# Designing a minibinder against UPF0178 protein CA_C2825

The target is UPF0178 protein CA_C2825 from Clostridium acetobutylicum.

Target sequence: MKIYVDADACPVVSIVERVAQEMKIPVTLLCDTNHILNSTYSDIKIIGAGADAVDFALINLCHRGDVVVTQDYGVAAMALGKGAYAIHQSGKLYENDNIDRMLMERHIAKKARRASSKNHMKGPRKRTSEDDERFEAAFRRLIMRGKV

Starting binder sequence: GFSPLEQRILEHMEVFPEYGPKMSVAILLYFIDKHVDPLELEKTFSEKFKNRLKENYPSAYKVLEILMQ

This is the structural model for those sequences.
């Protein structure tokens, strides 16, 4: 089991690293050239070209049984297609039986927002310590499932 | 030929053929989410591209049909 993180917009990197280090699971953090990452534990891969380059670099590296941490439903769908696990920063596990529906519903919601002059997107609420606790608990359960 | 977007989609589907129809659907939905204006979906993809999906990636073709309705 290896862990791959899209680190560019990931608020849970420190939690991932702490839990993975405790359980001695390798972590790779992927980012573009416009980010500064420091880690004493994780491998850092800086991916330097194109908007989709980080996403496909992550997908090319992951294999069956690996864990992908991402907020991008399209990246999650591809990871699940390779037999990896995928987890959102909220602690939600992406599942094969619902990911296509979630992406299609996302498209429909984006279409509705684009058709409306009001653009009624409820902004994401700020993360709290409870959000971090939910992610950590879910992430630990996911990893423990792979070690048992 | 194919547009640059259509070419990118087909090229990525060819890279991951061993992962079956689920991967082709995921790739299609990824590019739609990232690169297609939702109001322009119905006129983004040519008939040539749709026929190629129908022939080679029928699961992705079915998903595209649903989104265009």
């Amino acid at each position: 089991m290896k862990i791959y993180v899209d680190a560019d917009a990931c608020p849970v990197v420190s939690i991932v690293e702490r839990v993975a280090q405790e359980m001695k699971i390798p972590v790779t953090l992927l980012c573009d050239t416009n980010h500064i990452l420091n880690s004493t534990y994780s491998d850092i891969k800086i991916i330097g070209a194109g908007a989709d380059a980080v996403d496909f670099a992550l997908i090319n590296l992951c294999h069956r049984g690996d864990v992908v941490v991402t907020q991008d439903y399209g990246v999650a769908a591809m990871a699940l297609g390779k037999g990896a696990y995928a987890i959102h920063q909220s602690g939600k596990l992406y599942e094969n039986d619902n990911i296509d529906r979630m992406l299609m519903e996302r498209h429909i919601a984006k279409k509705a927002r684009r058709a409306s002059s009001k653009n009624h997107m409820k902004g994401p609420r700020k993360r709290t310590s409870e959000d971090d606790e939910r992610f950590e608990a879910a992430f630990r359960r996911l990893i423990m499932r792979g070690k048992v | 030929g194919f547009s640059p977007l259509e070419q990118r989609i087909l090229e990525h589907m060819e890279v991951f053929p061993e992962y079956g129809p689920k991967m082709s659907v995921a790739i299609l939905l990824y590019f739609i989410d990232k690169h297609v204006d939702p109001l322009e979906l119905e006129k983004t993809f040519s008939e040539k591209f749709k026929n190629r999906l129908k022939e080679n990636y029928p699961s992705a073709y079915k998903v595209l049909e649903i989104l265009m309705q």

None of these binders has been made or assayed, so every structure and every effect on binding is a computed prediction.

## The first helix and the central loop

Trial 1 applies H12->Q/Y19->D to the binder's first helix, where H12 rests against the target's F56 and Y19 lies along the target's K82. The variant ranks about level with the starting design, which stays the current lead. Q12 keeps the F56 contact, while D19 only grazes the target's G81. The tyrosine contact may be worth little, or its loss may be offset by new contacts elsewhere, such as those of binder F16 with target F56 and N60.

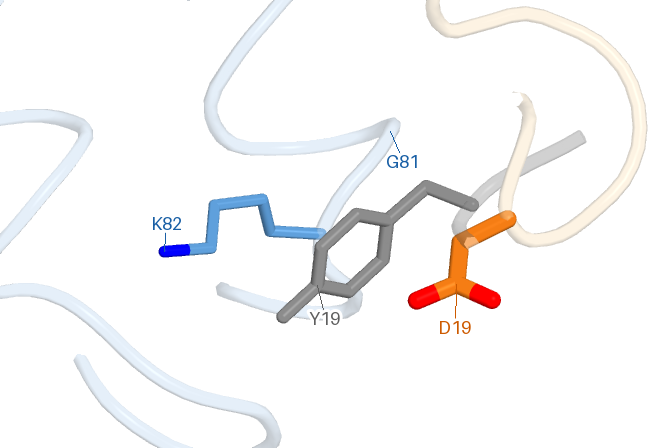
Binder mutation Y19->D beside target G81 and K82, with the old side chain in gray, the new one in orange and target residues in blue. Here and below, any dashes link polar atoms that lie close in one sampled model; some don't hold up in repeat predictions, and the text doesn't count them.

Trial 2 makes D37->E in the loop after the binder's second helix, where D37 forms a salt bridge with the target's R114. Predicted affinity is essentially unchanged, and the mutation is not kept. E37 forms the same bridge, so the flexible arginine can probably accommodate an acid of either length.

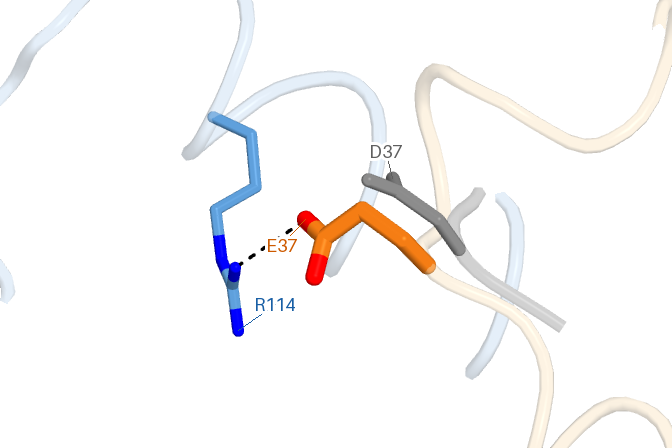
Binder mutation D37->E with the target's R114.

Trial 3 tests H12->Q alone, replacing the histidine that leans on the target's F56. The ranking holds steady, and the starting design remains the current lead. Glutamine sits against F56 too, which suggests that this contact does not need an aromatic partner.

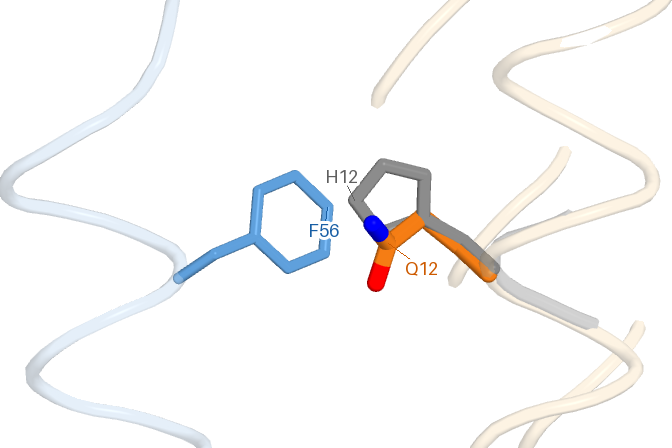
Binder mutation H12->Q next to the target's F56.

## The second helix and the contacts around it

Trial 4 combines D33->E/I66->E. On the binder's second helix, D33 forms salt bridges with the target's R106 and K110 but also sits near the like charge of the target's D72. On the fourth helix, I66 touches the target's M104. The pair ranks better and becomes the current lead.

E33 keeps the R106 bridge and a hydrogen bond from its backbone to K110. It gives up the K110 salt bridge and, in this model, is clear of D72. E66 still touches M104. The longer acid at position 33 may fit more comfortably among these mixed charges, but this trial cannot divide the credit between the mutations.

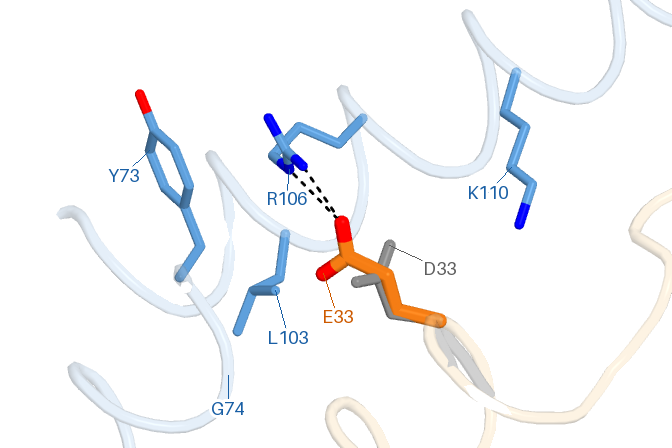
Binder mutation D33->E among target Y73, G74, L103, R106 and K110.

Trial 5 introduces K22->E/L67->A. K22, early in the second helix, hydrogen-bonds to the target's N96 and pairs with its D100, while L67 on the fourth helix covers target M104 and H107. Predicted affinity is lower, so both mutations are dropped. E22 has only a faint contact with the target's G81, and A67 reaches M104 but not H107. Reversing the charge removes polar partners and shortening the leucine removes nonpolar surface, and either could account for the decline.

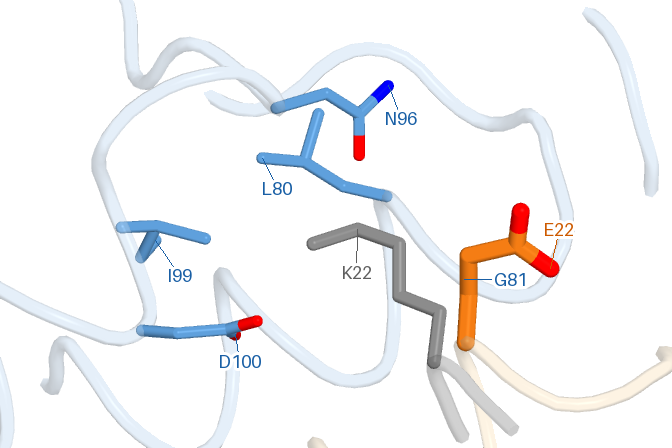
Binder mutation K22->E near target L80, G81, N96, I99 and D100.

Trial 6 is H12->Q/K48->A. H12 contacts the target's F56, and K48, on the binder's third helix, has no consistent target partner. This design ranks slightly better, and both mutations join the current lead. Q12 stays against F56, and A48 makes no lasting contact either. The contacts do not explain the small gain. Alanine may favor the helical fold, but it is not tested alone.

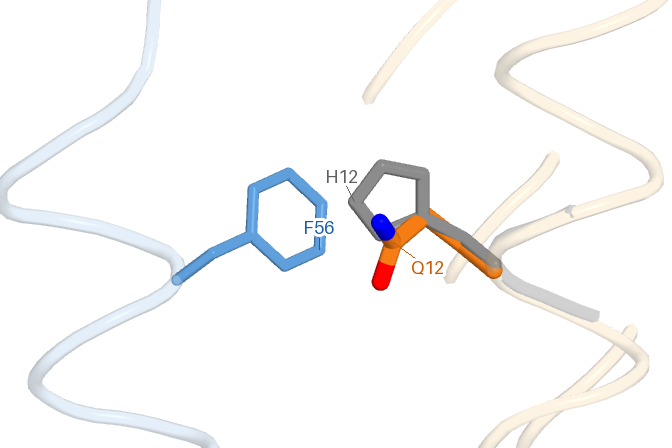
The H12->Q mutation in the binder, shown with target F56.

In trial 7 the mutations are Y19->D/E42->K. Y19 lies against the target's K82, and the loop residue E42 has no regular contact across the interface. The variant ranks worse and is set aside. D19 still touches K82, K42 brings a positive charge close to the target's K111, and binder K22 loses its bridge to target D100. Since D19 is tolerated in trial 1, repulsion from K42 is the likelier cause, though neither mutation is isolated.

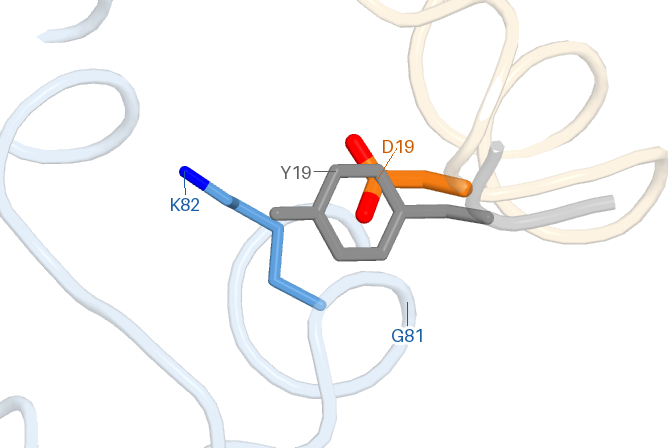
Binder mutation Y19->D with target G81 and K82.

Trial 8 alters the second helix with M23->I/V25->K/Y30->H. M23 lies over the target's M78, G81 and K82, and V25 touches its D100. Y30 hydrogen-bonds to target D52 and D55 while nestling among F56, G74, V75 and M78. Predicted affinity is far lower, and the current lead is unchanged.

H30 keeps both hydrogen bonds but no longer reaches V75, and I23 loses G81. K25 pairs with D100, but binder K22 loses that same partner, so the bridge is merely exchanged. A smaller, more polar ring probably fills the tyrosine's site less well, and branched isoleucine may follow the target surface less closely than methionine. The large loss cannot be assigned to any one mutation.

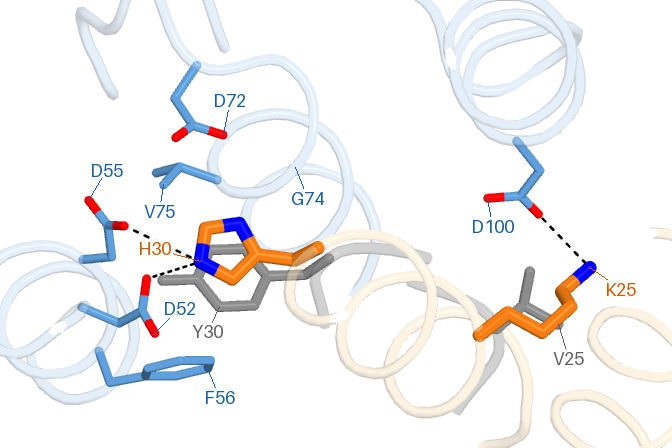
Binder mutations Y30->H and V25->K with target D52, D55, F56, D72, G74, V75 and D100.

## Along the target helix bearing M104 and R106

Trial 9 makes E33->D/L41->V/V63->A. E33 pairs with the target's R106, L41 in the loop meets the target's H107, and V63 on the fourth helix meets the target's M104. The result ranks worse and is not carried forward. D33 regains the salt bridge to target K110, and both acids are modelled near target D72 here, so escaping that charge is not a dependable advantage of glutamate. V41 and A63 scarcely reach their partners. Thinner nonpolar contact along this target helix is a plausible cost, possibly alongside the shorter acid.

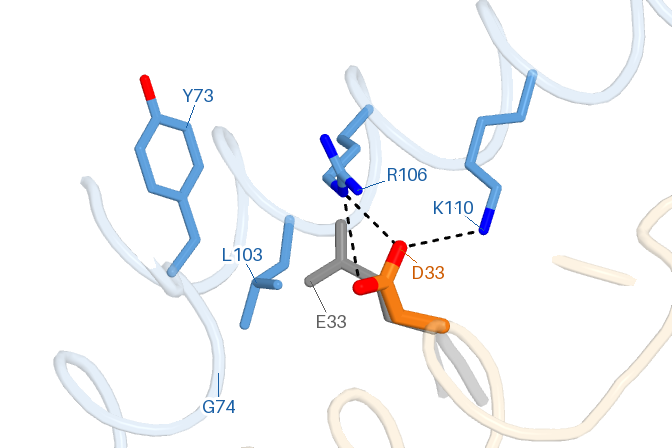
Binder mutation E33->D beside target Y73, G74, L103, R106 and K110.

Trial 10 tries Y19->E/E33->D/E66->K, at residues that meet the target's K82, R106 and M104, respectively. Predicted affinity comes out slightly lower, and the current lead stands. E19 and K66 keep those partners, and D33 bridges to both R106 and target K110. Binder K22 and V25, however, both lose contact with target D100. That may outweigh the added bridge, although it is unclear which mutation is responsible.

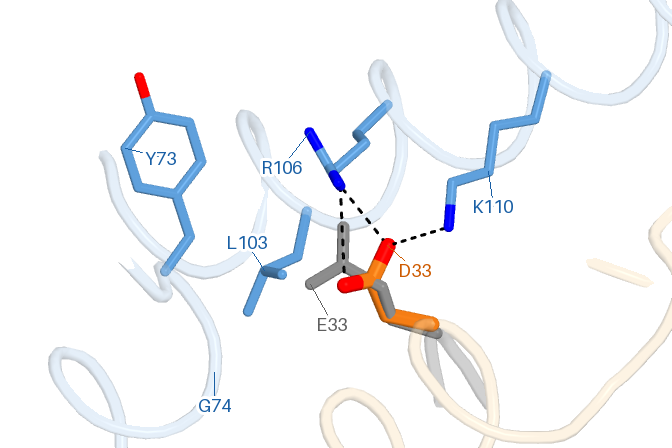
The binder's E33->D mutation, with Y73, G74, L103, R106 and K110 of the target.

## The first helix and the target surface near K82

Trial 11 makes the single mutation I9->V, at a first-helix position with no persistent target contact. It ranks slightly better, and V9 enters the current lead. Valine has no such contact either, so the interface offers no explanation. A small adjustment within the binder's own fold is possible.

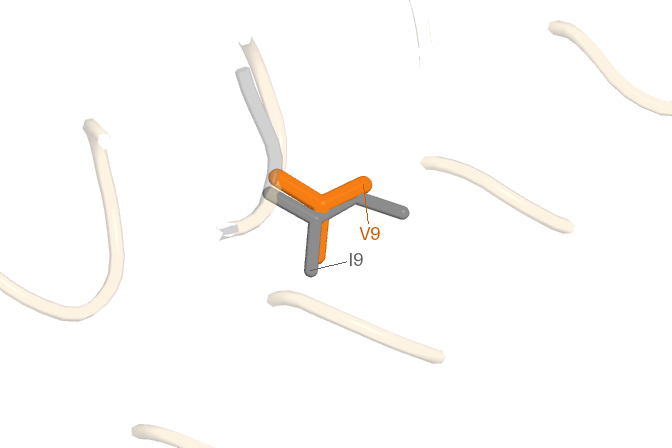
Binder mutation I9->V, with no target residue near enough to draw.

Trial 12, Y19->F, removes the hydroxyl from the ring that lies along the target's K82. Predicted affinity hardly moves, and tyrosine is retained. F19 makes the same contact, so the hydroxyl appears to contribute little.

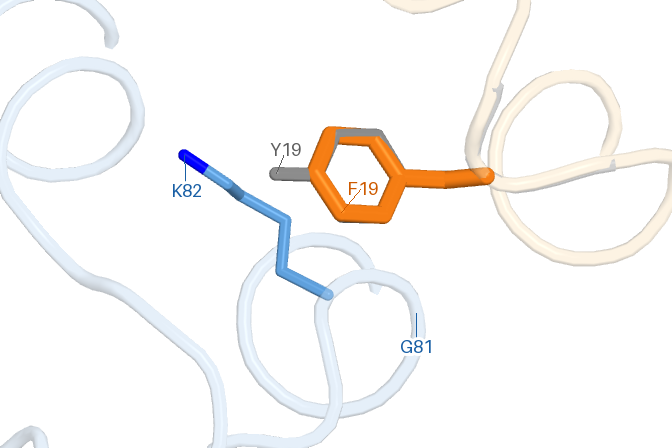
Binder mutation Y19->F alongside target G81 and K82.

Trial 13 applies V9->I/E33->D/K62->E. E33 bridges to the target's R106, while neither V9 nor the fourth-helix K62 consistently touches the target. This combination ranks worse and is discarded. I9 and E62 also lack regular partners, and D33 adds contacts with target L103 and K110 while approaching target D72. Undoing the small gain from V9 probably explains part of the loss, with the rest unresolved between the other mutations.

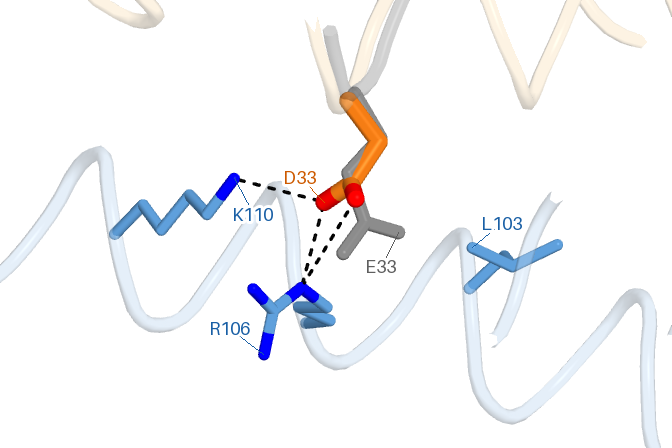
Binder mutation E33->D facing target L103, R106 and K110.

Trial 14 tests M23->Y, where the methionine spreads across the target's M78, G81 and K82. Predicted affinity is lower, so M23 stays. Y23 keeps these partners and also reaches the target's I59, but binder F16 loses its own contact with I59. The rigid ring may be crowding its neighbor, showing how a residue can gain a contact without helping the interface as a whole.

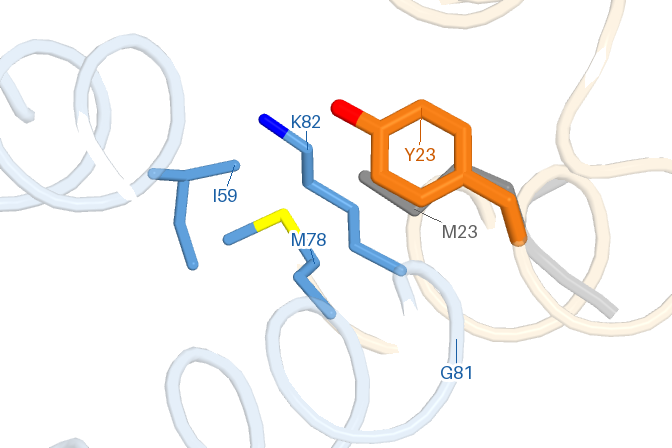
Binder mutation M23->Y among target I59, M78, G81 and K82.

Trial 15 changes the first helix with E6->D/V15->K/P17->K. V15 just brushes the target's N60, and E6 and P17 have no stable target contacts. The variant ranks better and takes over as the current lead with all three mutations. K15 hydrogen-bonds to N60, and binder F16 gains target F56 while leaving target K82. D6 and K17 find no regular partners. Lysine's reach to a polar group may help, as may removing a proline from a helix, but the effects are not separated.

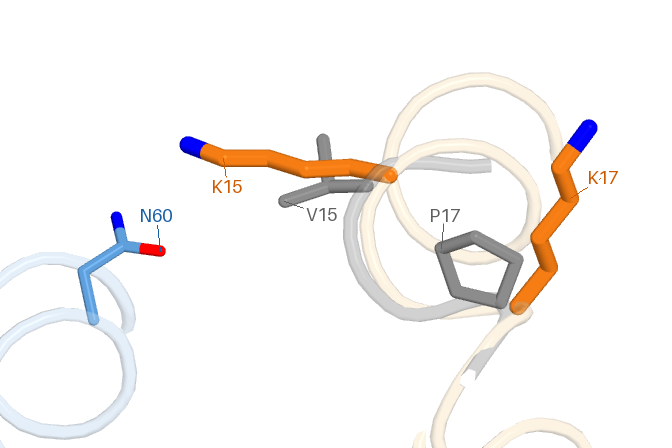
Binder mutations V15->K and P17->K with the target's N60.

## The M104 patch and the charged flanks

Trial 16 makes E66->I, restoring the original residue where glutamate touches the target's M104. The ranking is about the same, and E66 is kept. Isoleucine touches M104 as well, so this position seems permissive. By inference, the gain in trial 4 owes more to D33->E, although the surrounding sequence has since changed.

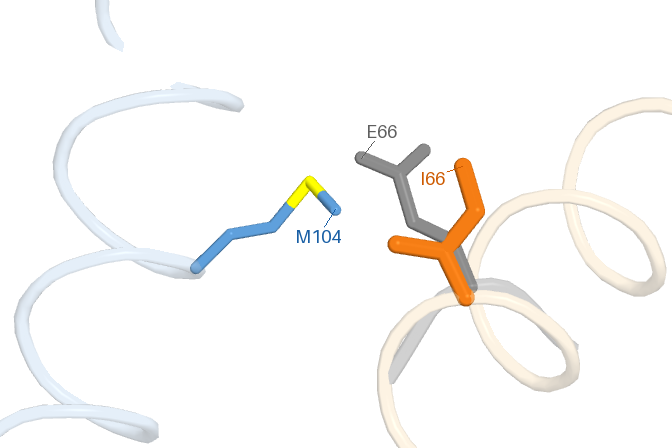
Binder mutation E66->I against the target's M104.

Trial 17 pairs D6->E/V63->T. D6 has no consistent target partner, and V63 rests on the target's M104. There is no appreciable change in predicted affinity, and neither mutation is adopted. E6 likewise lacks a partner, while T63 preserves the M104 contact, probably because threonine has much the same branched shape as valine. The result also suggests that D6 is not the main source of the gain in trial 15.

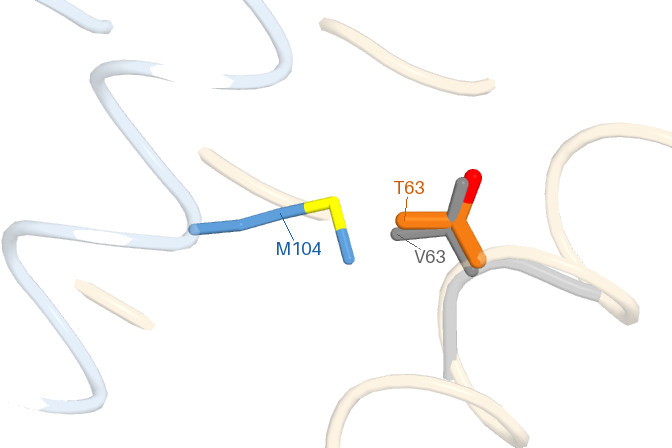
Binder mutation V63->T next to the target's M104.

Trial 18 combines R8->E/F16->Y/E33->D. R8 forms a salt bridge with the target's D52, F16 lies against target F56 and I59, and E33 pairs with target R106. The design roughly ties with the current lead, which is retained.

E8 loses the D52 bridge. Y16 keeps the ring contacts and adds a hydrogen bond to the backbone of target N60, as binder K15 loses its bond to that residue. D33 again adds a bridge to target K110. Gains and losses may cancel here, and the tie shows that a design carrying D33 need not rank worse.

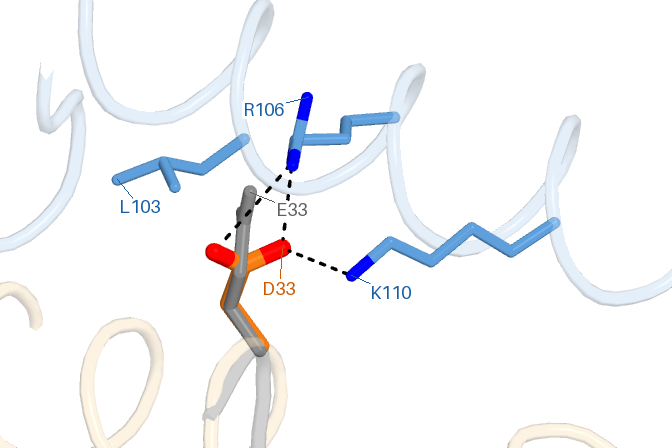
Binder mutation E33->D, drawn with target L103, R106 and K110.

Trial 19 makes L29->H on the second helix, where leucine fits against the target's D100, L103 and M104. It ranks slightly worse, and L29 stays. H29 holds on to L103 alone, and binder K22 loses its bridge to D100. A flat, polar ring probably matches this largely nonpolar patch less well than leucine.

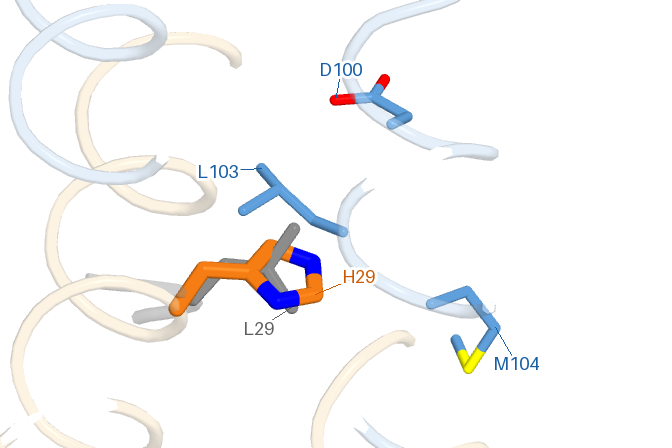
Binder mutation L29->H with target D100, L103 and M104.

## The whole interface

The best design is the one from trial 15, which carries E6->D/I9->V/H12->Q/V15->K/P17->K/D33->E/K48->A/I66->E. It ranks far better than the starting design, and its interface is predicted with confidence.

Final binder sequence: GFSPLDQRVLEQMEKFKEYGPKMSVAILLYFIEKHVDPLELEKTFSEAFKNRLKENYPSAYKVLEELMQ

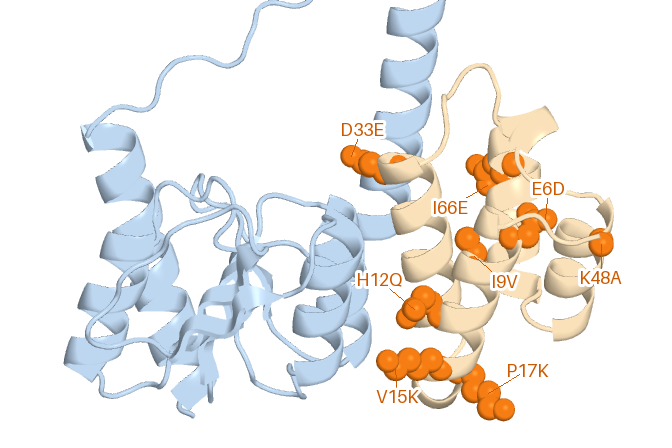
The final complex, with the target in pale blue, the binder in pale orange and side chains that differ from the start as orange spheres.

The predictions favor a binder whose second helix lays nonpolar side chains across the target: flexible M23, small A26 and I27 around target M78, and L29 against target L103 and M104. Binder Y30 combines ring contacts with hydrogen bonds to target D52 and D55. Binder L41, V63 and L67 extend the coverage over target M104 and H107, and the combinations that shorten them rank worse.

Around this center, the favored design matches the target's charges. Binder K22 meets target D100, binder K34 meets target D55 and D72, and an acid of either length at binder position 37 meets target R114. Glutamate is tentatively preferred at binder position 33, facing target R106. On the first helix, the models favor an aromatic ring at position 16 against target F56 and I59, and probably a hydrogen-bond donor that reaches target N60. Binder positions 12, 19 and 66 appear more forgiving.

The predictions argue most directly against tyrosine at binder position 23 and, mildly, histidine at 29. On the less certain evidence of combined mutations, they also discourage histidine at 30, an acid at 22, and a positive charge at 42 beside the target's K111.